A tyrosine in a loop of this peptidyl-prolyl cis-trans isomerase borders a hydrophobic patch of isoleucine, methionine and valine side chains. The binder aimed at this site is an antibody Fv.

Target sequence: MVVKQDMVVEMHYTIKNDAGDVLDTSKDQEPMPFLQGHGNIVPGLEKAIEGLKVGESCNVSVEAKDAYGEYHDEGVQEIPMEALQGVPDLKVGMELQSQDENGNPFIVVVKEIGSDVVTVDANHPLAGQTLHFDVSIENVREATKEELDHGHIHAHGSSCSH

Starting Fv: VH: EVQLVQSGAEVKKPGSSVKVSCKASGGISKNYETSWVRQAPGQGLEWMGVINPYFGFTNYAQKFQGRVTITADESTSTAYMELSSLRSEDTAVYYCARENRGKHNLFSWGQGTLVTVSS VL: NFMLTQPHSVSESPGKTVTISCTRSSGATGLNVRQWYQQRPGSAPTTVIYENTLKPSGVPDRFSGSIDSSSNSASLTISGLKTEDEADYYCQSNHLVLITTVFGGGTKLTVL

Computed backbone of the complex, before any changes:
Amino acid sequence: MVVKQDMVVEMHYTIKNDAGDVLDTSKDQEPMPFLQGHGNIVPGLEKAIEGLKVGESCNVSVEAKDAYGEYHDEGVQEIPMEALQGVPDLKVGMELQSQDENGNPFIVVVKEIGSDVVTVDANHPLAGQTLHFDVSIENVREATKEELDHGHIHAHGSSCSH
Amino acid sequence: EVQLVQSGAEVKKPGSSVKVSCKASGGISKNYETSWVRQAPGQGLEWMGVINPYFGFTNYAQKFQGRVTITADESTSTAYMELSSLRSEDTAVYYCARENRGKHNLFSWGQGTLVTVSS
Amino acid sequence: NFMLTQPHSVSESPGKTVTISCTRSSGATGLNVRQWYQQRPGSAPTTVIYENTLKPSGVPDRFSGSIDSSSNSASLTISGLKTEDEADYYCQSNHLVLITTVFGGGTKLTVL
């Protein structure tokens, strides 16, 4: 059995950033099952595991455009310190509710506190980052007609009643 | 004040489709996305998917992949969720909610739209 | 792919403290439990905690979030309980590989 379109794949994974920090892992847990070829995992990872067999492993680096997207400079803006005088204990990492030019609310994170301005960031924390995956294919099986019709998998030895 | 206003309740037959709208009075922004969440009677919240119309990004929960289509119309500041091949189990209140791009921090919610699927 | 397990219900008297747990079945530490939502009957949910411990403006100081990475769990603590706190509470965690989010099953808080 090989990883390909419409296969149910059970996979172990570990995700690291460029600094080597582990961001997530399936170690010490059951392998993660998913339906291959349906956009259910990080796009760059889905492409990289195509054709792997049960028992095979790979290390793949997925660039930002194929993971959580590029970092956008327009997601960073400066807010005058005067506008934030009512915010107690302002500090780097604090989430604030802001508004765009049309009054739509959104959440930003304080990136830097200057003397006259505070720099805030609306980007995803993983935007612009390359993600490094260590994966191993633990099982591959054909999806059932019900799984394909419903677009989701069923755990081994159980049924879905939803 | 910016609000998310959803279309009214609908009654549907099994096998049909429903399309729920969600209008934001302040318009579309590159800094946020619209998620759809449903809640069946007496049940918990279930995330369905998300759209960022500025960047053309959509992503769906695995359970709904193939049945749900989430779209947006920038000119009317409206997001849509269409669920096809309806079954009685799809009877639920459907919410739209705003989030920062990819964070899933659902900080603003629509009022909900009841969709009833009955024969 | 993971589950978030919450107690089905909790109850406590006005003025007391309640803690609602949320445990992630697999994946990284409890740092991946991101948000807590409150839902009163007949209403849409509202956020009471985001990013594990932070509060939106307008959320009372008596609401607090905490995490325990050793047990891959998070907690919502409500002190000085008021009858208006009677609601359903949901935790939420993100999946970094699936690029999805998951709600906990919800906890019905009754203030007796």

Every structure and outcome here is computed, with effects judged at a predicted interface and never measured. Binder residues carry HC or LC for heavy or light chain, and unmarked residues, such as that loop's Tyr68, are the target's. Numbering runs sequentially along each chain. Each mutant is built on the best design so far, called the template.

LC Leu98 in CDR-L3 rests against target Met32 and Ile41, while LC Thr101 has no steady contact. What word describes the binding consequence of LC p.Leu98Met with LC p.Thr101Tyr? Decline, and a large one is predicted. No reliable pose emerges, so the cause is uncertain: methionine may fit the patch less snugly, or the bulky tyrosine may distort the loop. The template stays.

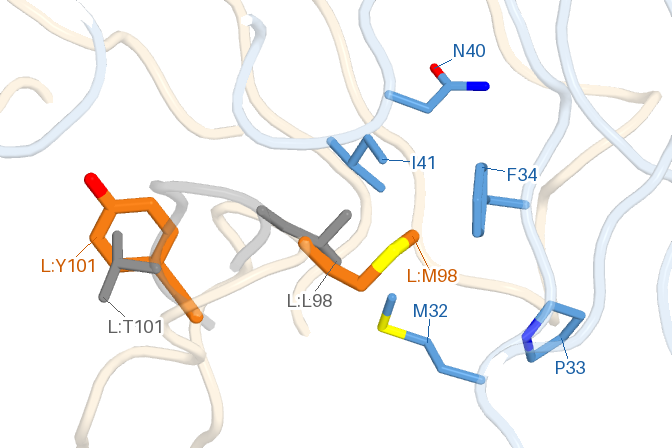
LC p.Leu98Met and LC p.Thr101Tyr, with old side chains gray and new ones orange, appear beside target Met32, Phe34 and Ile41 in blue. Throughout, dashed lines are the polar contacts of just the one model drawn; the discussion ignores those that don't recur across predictions.

In CDR-H3, HC Asn100 touches target Ile107 and hydrogen-bonds to its backbone, and HC Phe107 lies against Pro105 and Ile107. What is the net effect of HC p.Asn100Gln with HC p.Phe107Leu? Essentially none on predicted binding, so the template stands. Glutamine keeps both contacts and adds Phe106, while leucine meets Pro105 and Phe106. Retaining an amide and a hydrophobic side chain probably preserves the fit.

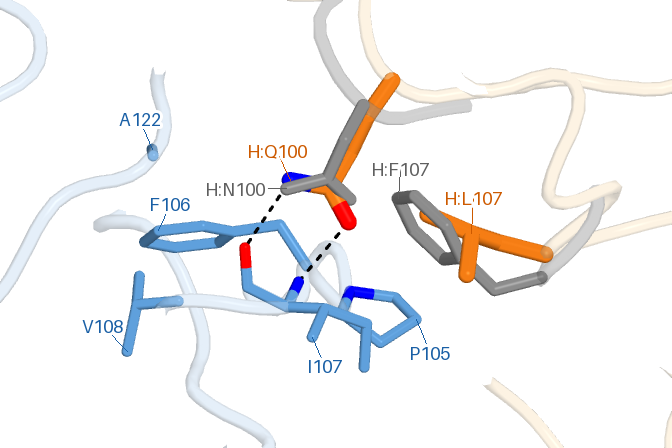
HC p.Asn100Gln and HC p.Phe107Leu are shown with target Pro105, Phe106 and Ile107.

HC Arg101 in CDR-H3 grazes target His72, Asn123 and His124, and LC Ile99 in CDR-L3 presses against Val42 and Tyr68. Would HC p.Arg101Tyr with LC p.Ile99Gly compromise the binder's hold? Yes, the modelled hold weakens, and neither is kept. Tyrosine meets His124 and bonds to the Tyr68 backbone, but glycine has no lasting contact, and LC Val97 loses Ile41 and its backbone bond with Val42. Removing a side chain may loosen CDR-L3.

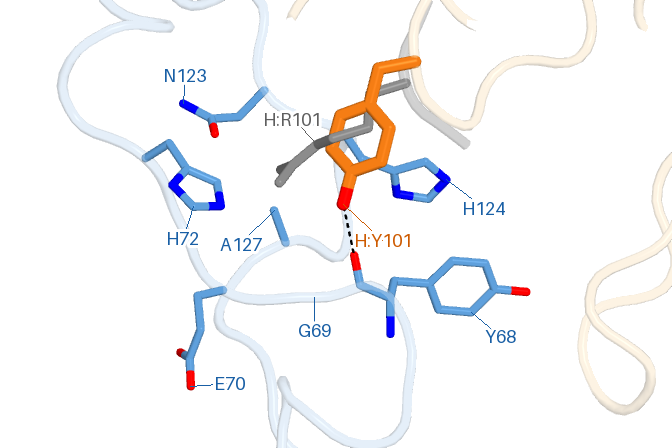
HC p.Arg101Tyr is shown with target Tyr68, His72 and His124.

In CDR-H1, HC Ser29 hydrogen-bonds to target Asp100, and HC Tyr32 both touches and bonds to Asn104. Where does HC p.Ser29His with HC p.Tyr32Ser stand relative to the template? Behind it in predicted binding. Neither new residue holds a contact, the pose shifts, and HC Asn100 lets go of Ile107. Serine is probably too short to replace tyrosine, though histidine may share the blame.

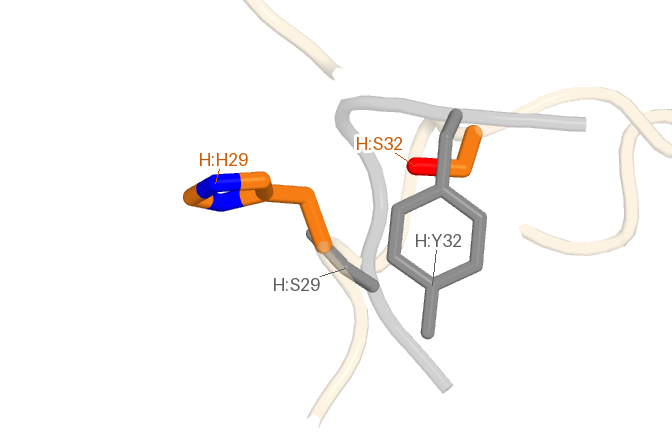
HC p.Tyr32Ser and HC p.Ser29His appear with the old binder laid onto the new pose and no target residue near enough to draw.

The backbone of HC Gly26, also in CDR-H1, bonds to target Asn104, the partner of HC Tyr32. How does HC p.Gly26Gln with HC p.Tyr32Asn change affinity? It is predicted to lower it, leaving the template in place. Both positions lose Asn104 and the binder shifts again. The two smaller replacements for HC Tyr32 suggest that its reach helps seat the heavy chain, although neither is tested alone.

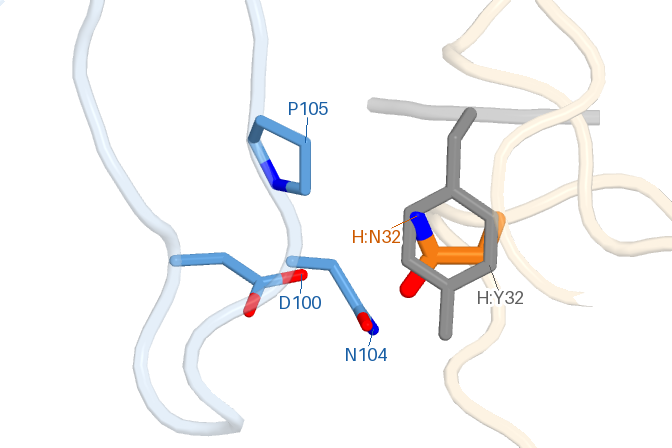
HC p.Tyr32Asn is shown with target Asp100, Asn104 and Pro105.

HC Gly27 in CDR-H1 bonds through its backbone to target Asn104. LC Val97 in CDR-L3 nestles among Tyr13, Ile15, Met32 and Ile41, pairing backbones with Val42. What follows from HC p.Gly27Glu with LC p.Val97Ile? Decline, a steep one in computed binding. The mutant cannot be placed with confidence. The pocket may lack room for another carbon, or CDR-H1 may need glycine's flexibility.

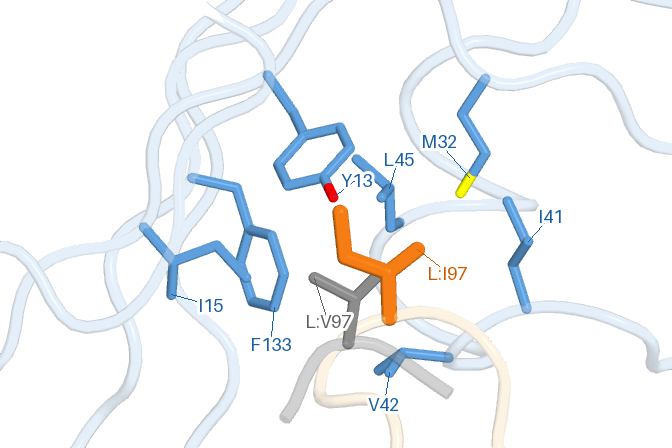
LC p.Val97Ile sits among target Tyr13, Ile15, Met32, Ile41 and Val42.

LC Asn32 in CDR-L1 brushes target Leu23 and Asp24, while framework LC Tyr50 leans on Glu95 and bonds to its backbone. What is the net effect of LC p.Asn32Glu with LC p.Tyr50Thr? A net loss in predicted binding, so both are dropped. Neither new side chain engages steadily, and HC Val2 loses Asn104. Threonine probably lacks the reach, and glutamate may be repelled by Asp24.

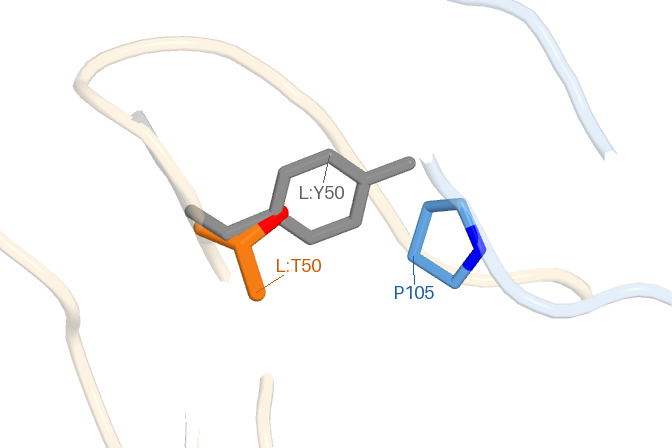
LC p.Tyr50Thr appears near target Pro105, with the old binder laid onto the new pose.

LC Leu54 in CDR-L2 touches target Glu95, and LC His95 in CDR-L3 touches Tyr13. Would LC p.Leu54Ser with LC p.His95Tyr compromise the hold? Unlikely; the predicted hold stays about the same, and the template is retained. Serine bonds to Gln97, while the new tyrosine makes no steady contact. The pose shifts, and gains such as HC Tyr32 bonding to the Pro105 backbone seem to offset the losses.

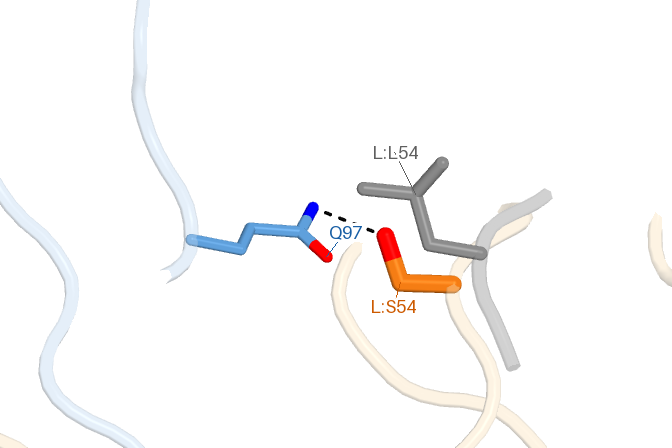
LC p.Leu54Ser appears beside target Gln97, with the old binder laid onto the new pose.

LC Ser26 in CDR-L1 contacts target Gln29. LC Leu96 in CDR-L3 lies against Leu23, its backbone bonding to Tyr68. Where does LC p.Ser26Gln with LC p.Leu96Glu stand against the template? Far behind in predicted binding, with no dependable pose. Placing a carboxylate beside hydrophobic Leu23 and acidic Asp24 is a plausible cause, though the glutamine may contribute.

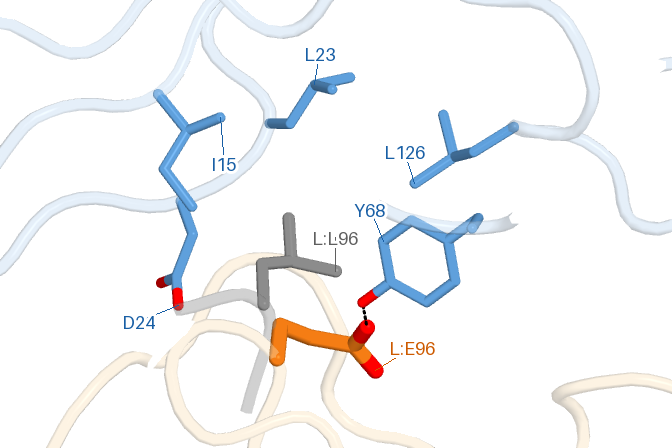
LC p.Leu96Glu is shown with target Ile15, Leu23, Asp24 and Tyr68.

HC Asn31 in CDR-H1 rests on target Phe106, and LC Ala28 in CDR-L1 skims Asp24 and Thr25. How does HC p.Asn31Asp with LC p.Ala28Arg change affinity? It is predicted to lower it sharply. No trustworthy arrangement is found. Arginine may crowd the space available to alanine, or aspartate's charge may sit poorly against the aromatic ring.

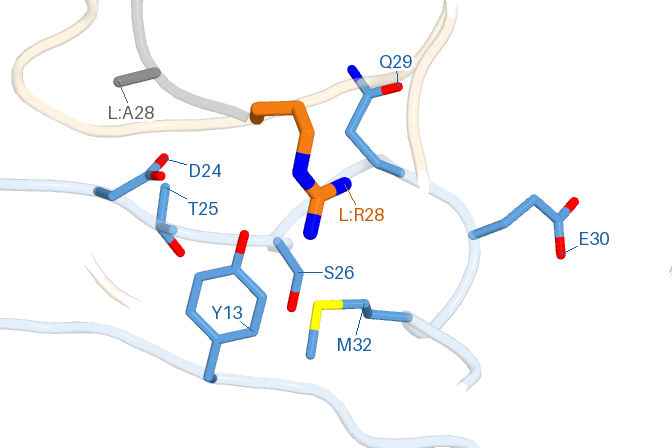
LC p.Ala28Arg, laid onto the template's pose, appears near target Asp24, Thr25 and Gln29.

HC Arg98 in CDR-H3 only just reaches target Asn104, whereas LC Val97 fills the hydrophobic pocket by Ile15 and Ile41. Which word sums up HC p.Arg98Asn with LC p.Val97Thr? Decline, with predicted binding falling a long way and the pose unresolved. Threonine matches valine's shape but would bury a hydroxyl. With the isoleucine mutant, this hints at a pocket selective for size and polarity, though both carry a second substitution.

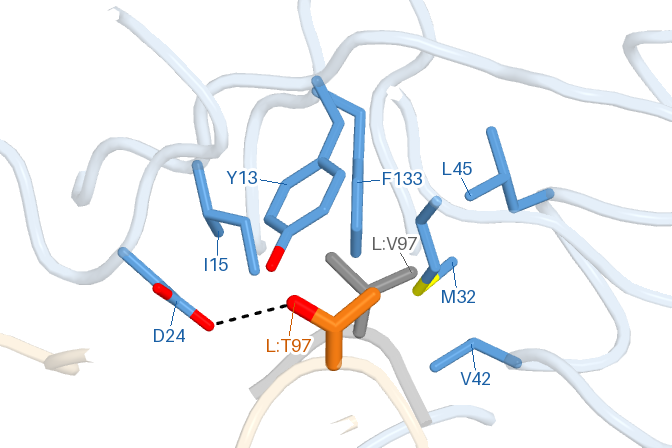
LC p.Val97Thr sits among target Tyr13, Ile15, Met32 and Val42.

HC Lys103 in CDR-H3 lies along target His124 and Pro125, and HC Asn31 meets Phe106. What is the net effect of HC p.Asn31Asp with HC p.Lys103Pro? A large net loss in computed binding. The complex is too uncertain to show contacts. Proline restricts the backbone and may bend CDR-H3, but the recurring aspartate is also suspect.

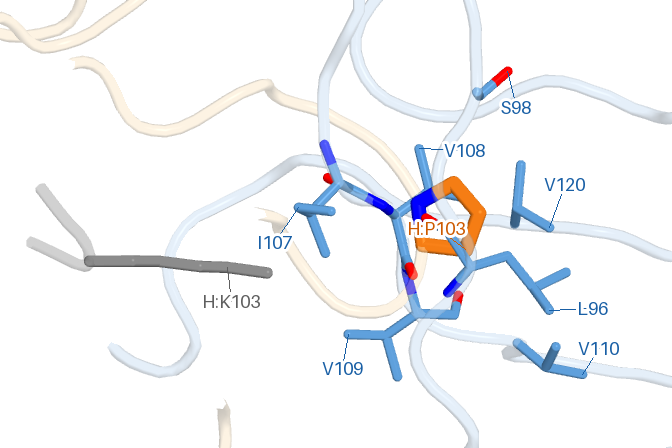
HC p.Lys103Pro, laid onto the template's pose, appears near target Leu96, Ile107 and Val109.

HC Asn31 sits on target Phe106, and HC Arg101 lightly touches His72, Asn123 and His124. Would HC p.Asn31Arg with HC p.Arg101Tyr compromise the hold? Yes, severely in the prediction, and the starting design remains the template. No credible pose results. Every mutant with a charge at HC position 31 fares this way, suggesting a preference for a neutral residue without isolating it.

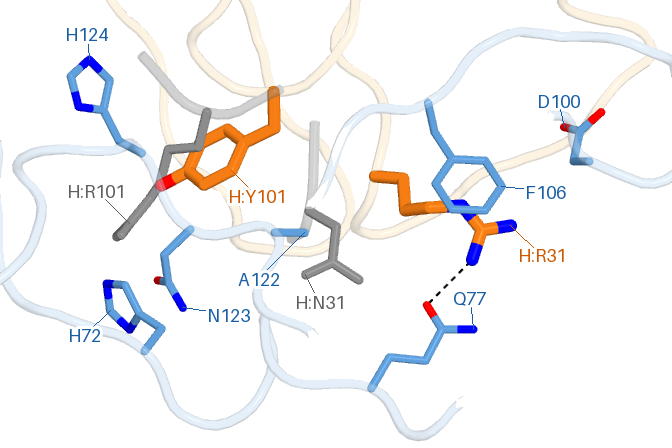
HC p.Arg101Tyr and HC p.Asn31Arg are shown with target His72, Gln77, Phe106 and His124.

LC Thr29 in CDR-L1 has no steady partner, and LC Ile99 contacts target Val42 and Tyr68. Where does LC p.Thr29Gly with LC p.Ile99Gln stand relative to the template? Ahead in predicted binding, and it becomes the new template. Glutamine keeps both contacts and bonds to the Ala67 backbone, while glycine brushes Val22, Leu23 and Asp24. HC Gln62 and HC Lys63 gain backbone bonds to His152. A polar tip may suit the patch's rim, and glycine may let CDR-L1 settle closer.

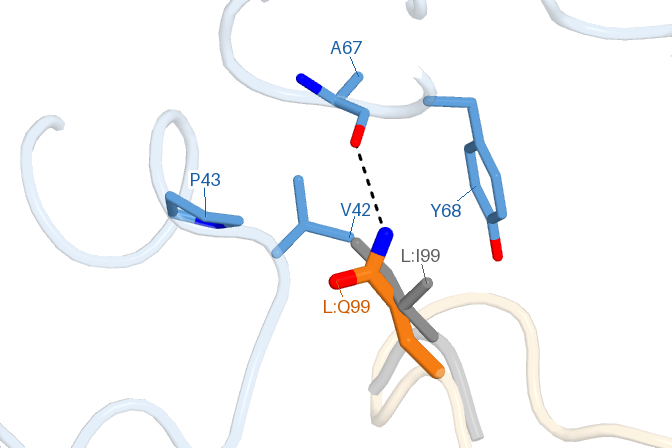
LC p.Ile99Gln is shown with target Val42, Pro43, Ala67 and Tyr68.

HC Arg101 now grazes target Glu70, His72 and His124, and LC Gln99 engages Val42, Tyr68 and the Ala67 backbone. How does HC p.Arg101Tyr with LC p.Gln99Arg change affinity? It is predicted to raise it, and both enter the template. Tyrosine settles against His124, and arginine trades the Ala67 bond for contact with Pro43, keeping Val42 and Tyr68. HC Gln62 bonds to the Pro33 and Leu35 backbones, though HC Lys30 loses a salt bridge to Glu74. Arginine's long stem probably supplies packing that glycine cannot. The same tyrosine appears in two poorer mutants, so any benefit from it seems to depend on its companions.

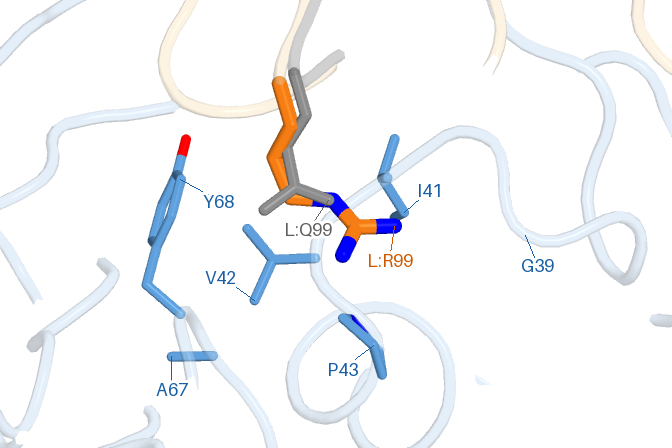
LC p.Gln99Arg is shown with target Val42, Pro43, Ala67 and Tyr68.

In this template, HC Asn100 touches target Ile107, and HC Lys103 forms a salt bridge with Glu95 while resting on Pro125. What verdict describes HC p.Asn100Gln with HC p.Lys103Arg? Decline, by predicted binding, so neither is adopted. Glutamine adds Phe106 and a bond to the Ile107 backbone, and arginine keeps lysine's partners and adds Ile107. These contacts do not explain the result, though HC Tyr32 and HC Gln62 lose bonds to the Pro105 and Leu35 backbones, respectively.

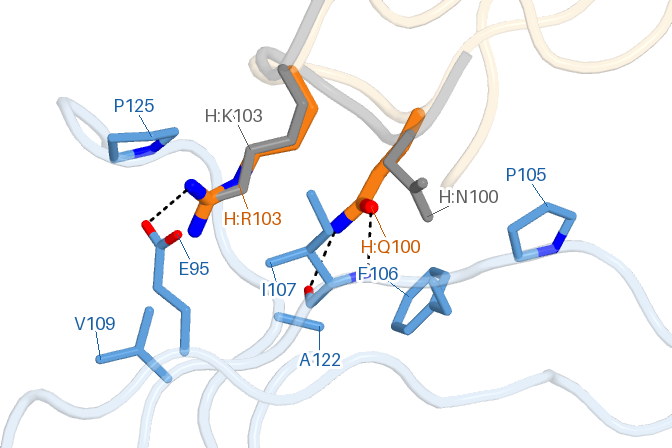
HC p.Lys103Arg and HC p.Asn100Gln are shown with target Glu95, Phe106, Ile107 and Pro125.

HC Glu99 in CDR-H3 has no stable target contact, while HC Lys103 holds Glu95 and Pro125. What is the net effect of HC p.Glu99Ser with HC p.Lys103Arg? A net loss in modelled binding. Serine stays unengaged and arginine again adds Ile107, but HC Lys30 leaves Glu74, HC Phe55 leaves His72, and HC Gln62 loses Leu35. The bulkier arginine, shared with the previous mutant, may nudge the heavy chain, although it is never tested alone.

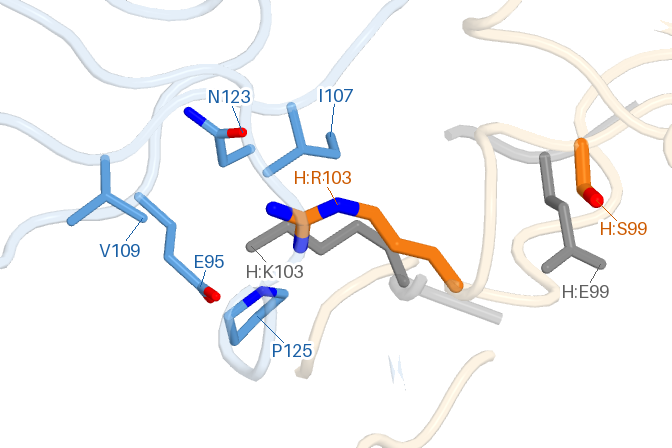
HC p.Lys103Arg and HC p.Glu99Ser are shown with target Glu95, Ile107 and Pro125.

The best design differs from the start by LC p.Thr29Gly, LC p.Ile99Arg and HC p.Arg101Tyr. It is predicted to bind far better, with a confidently modelled interface.

Final Fv: VH: EVQLVQSGAEVKKPGSSVKVSCKASGGISKNYETSWVRQAPGQGLEWMGVINPYFGFTNYAQKFQGRVTITADESTSTAYMELSSLRSEDTAVYYCARENYGKHNLFSWGQGTLVTVSS VL: NFMLTQPHSVSESPGKTVTISCTRSSGAGGLNVRQWYQQRPGSAPTTVIYENTLKPSGVPDRFSGSIDSSSNSASLTISGLKTEDEADYYCQSNHLVLRTTVFGGGTKLTVL

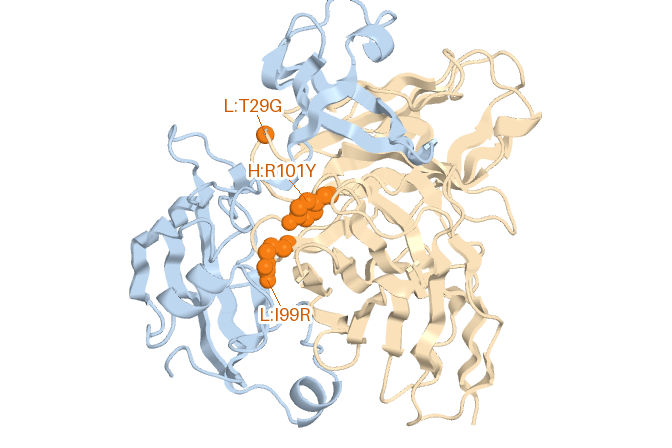
The whole final complex shows the target in pale blue and the binder in pale orange, with side chains that differ from the start as orange spheres.

Because substitutions come in pairs, preferences at single positions remain inferences. The predictions favor a hydrophobic CDR-L3 core of LC Leu96, LC Val97 and LC Leu98 on the patch around target Tyr13, Ile15, Leu23, Met32 and Ile41, secured by hydrogen bonds to Val42 and Tyr68. At its rim, they favor a long, polar-tipped side chain at LC position 99, accompanied by glycine at LC position 29 and tyrosine at HC position 101 against His124.

Around that core, they favor keeping the reach of HC Tyr32 toward Asn104 and Pro105, the ring of LC Tyr50 by Gln97 and Ile107, a neutral HC Asn31, and HC Lys103 opposite Glu95. They weigh against adding charge, polarity or bulk to the CDR-L3 core, removing the side chain at LC position 99, shortening HC Tyr32 or LC Tyr50, charging HC position 31, and putting proline or arginine at HC position 103.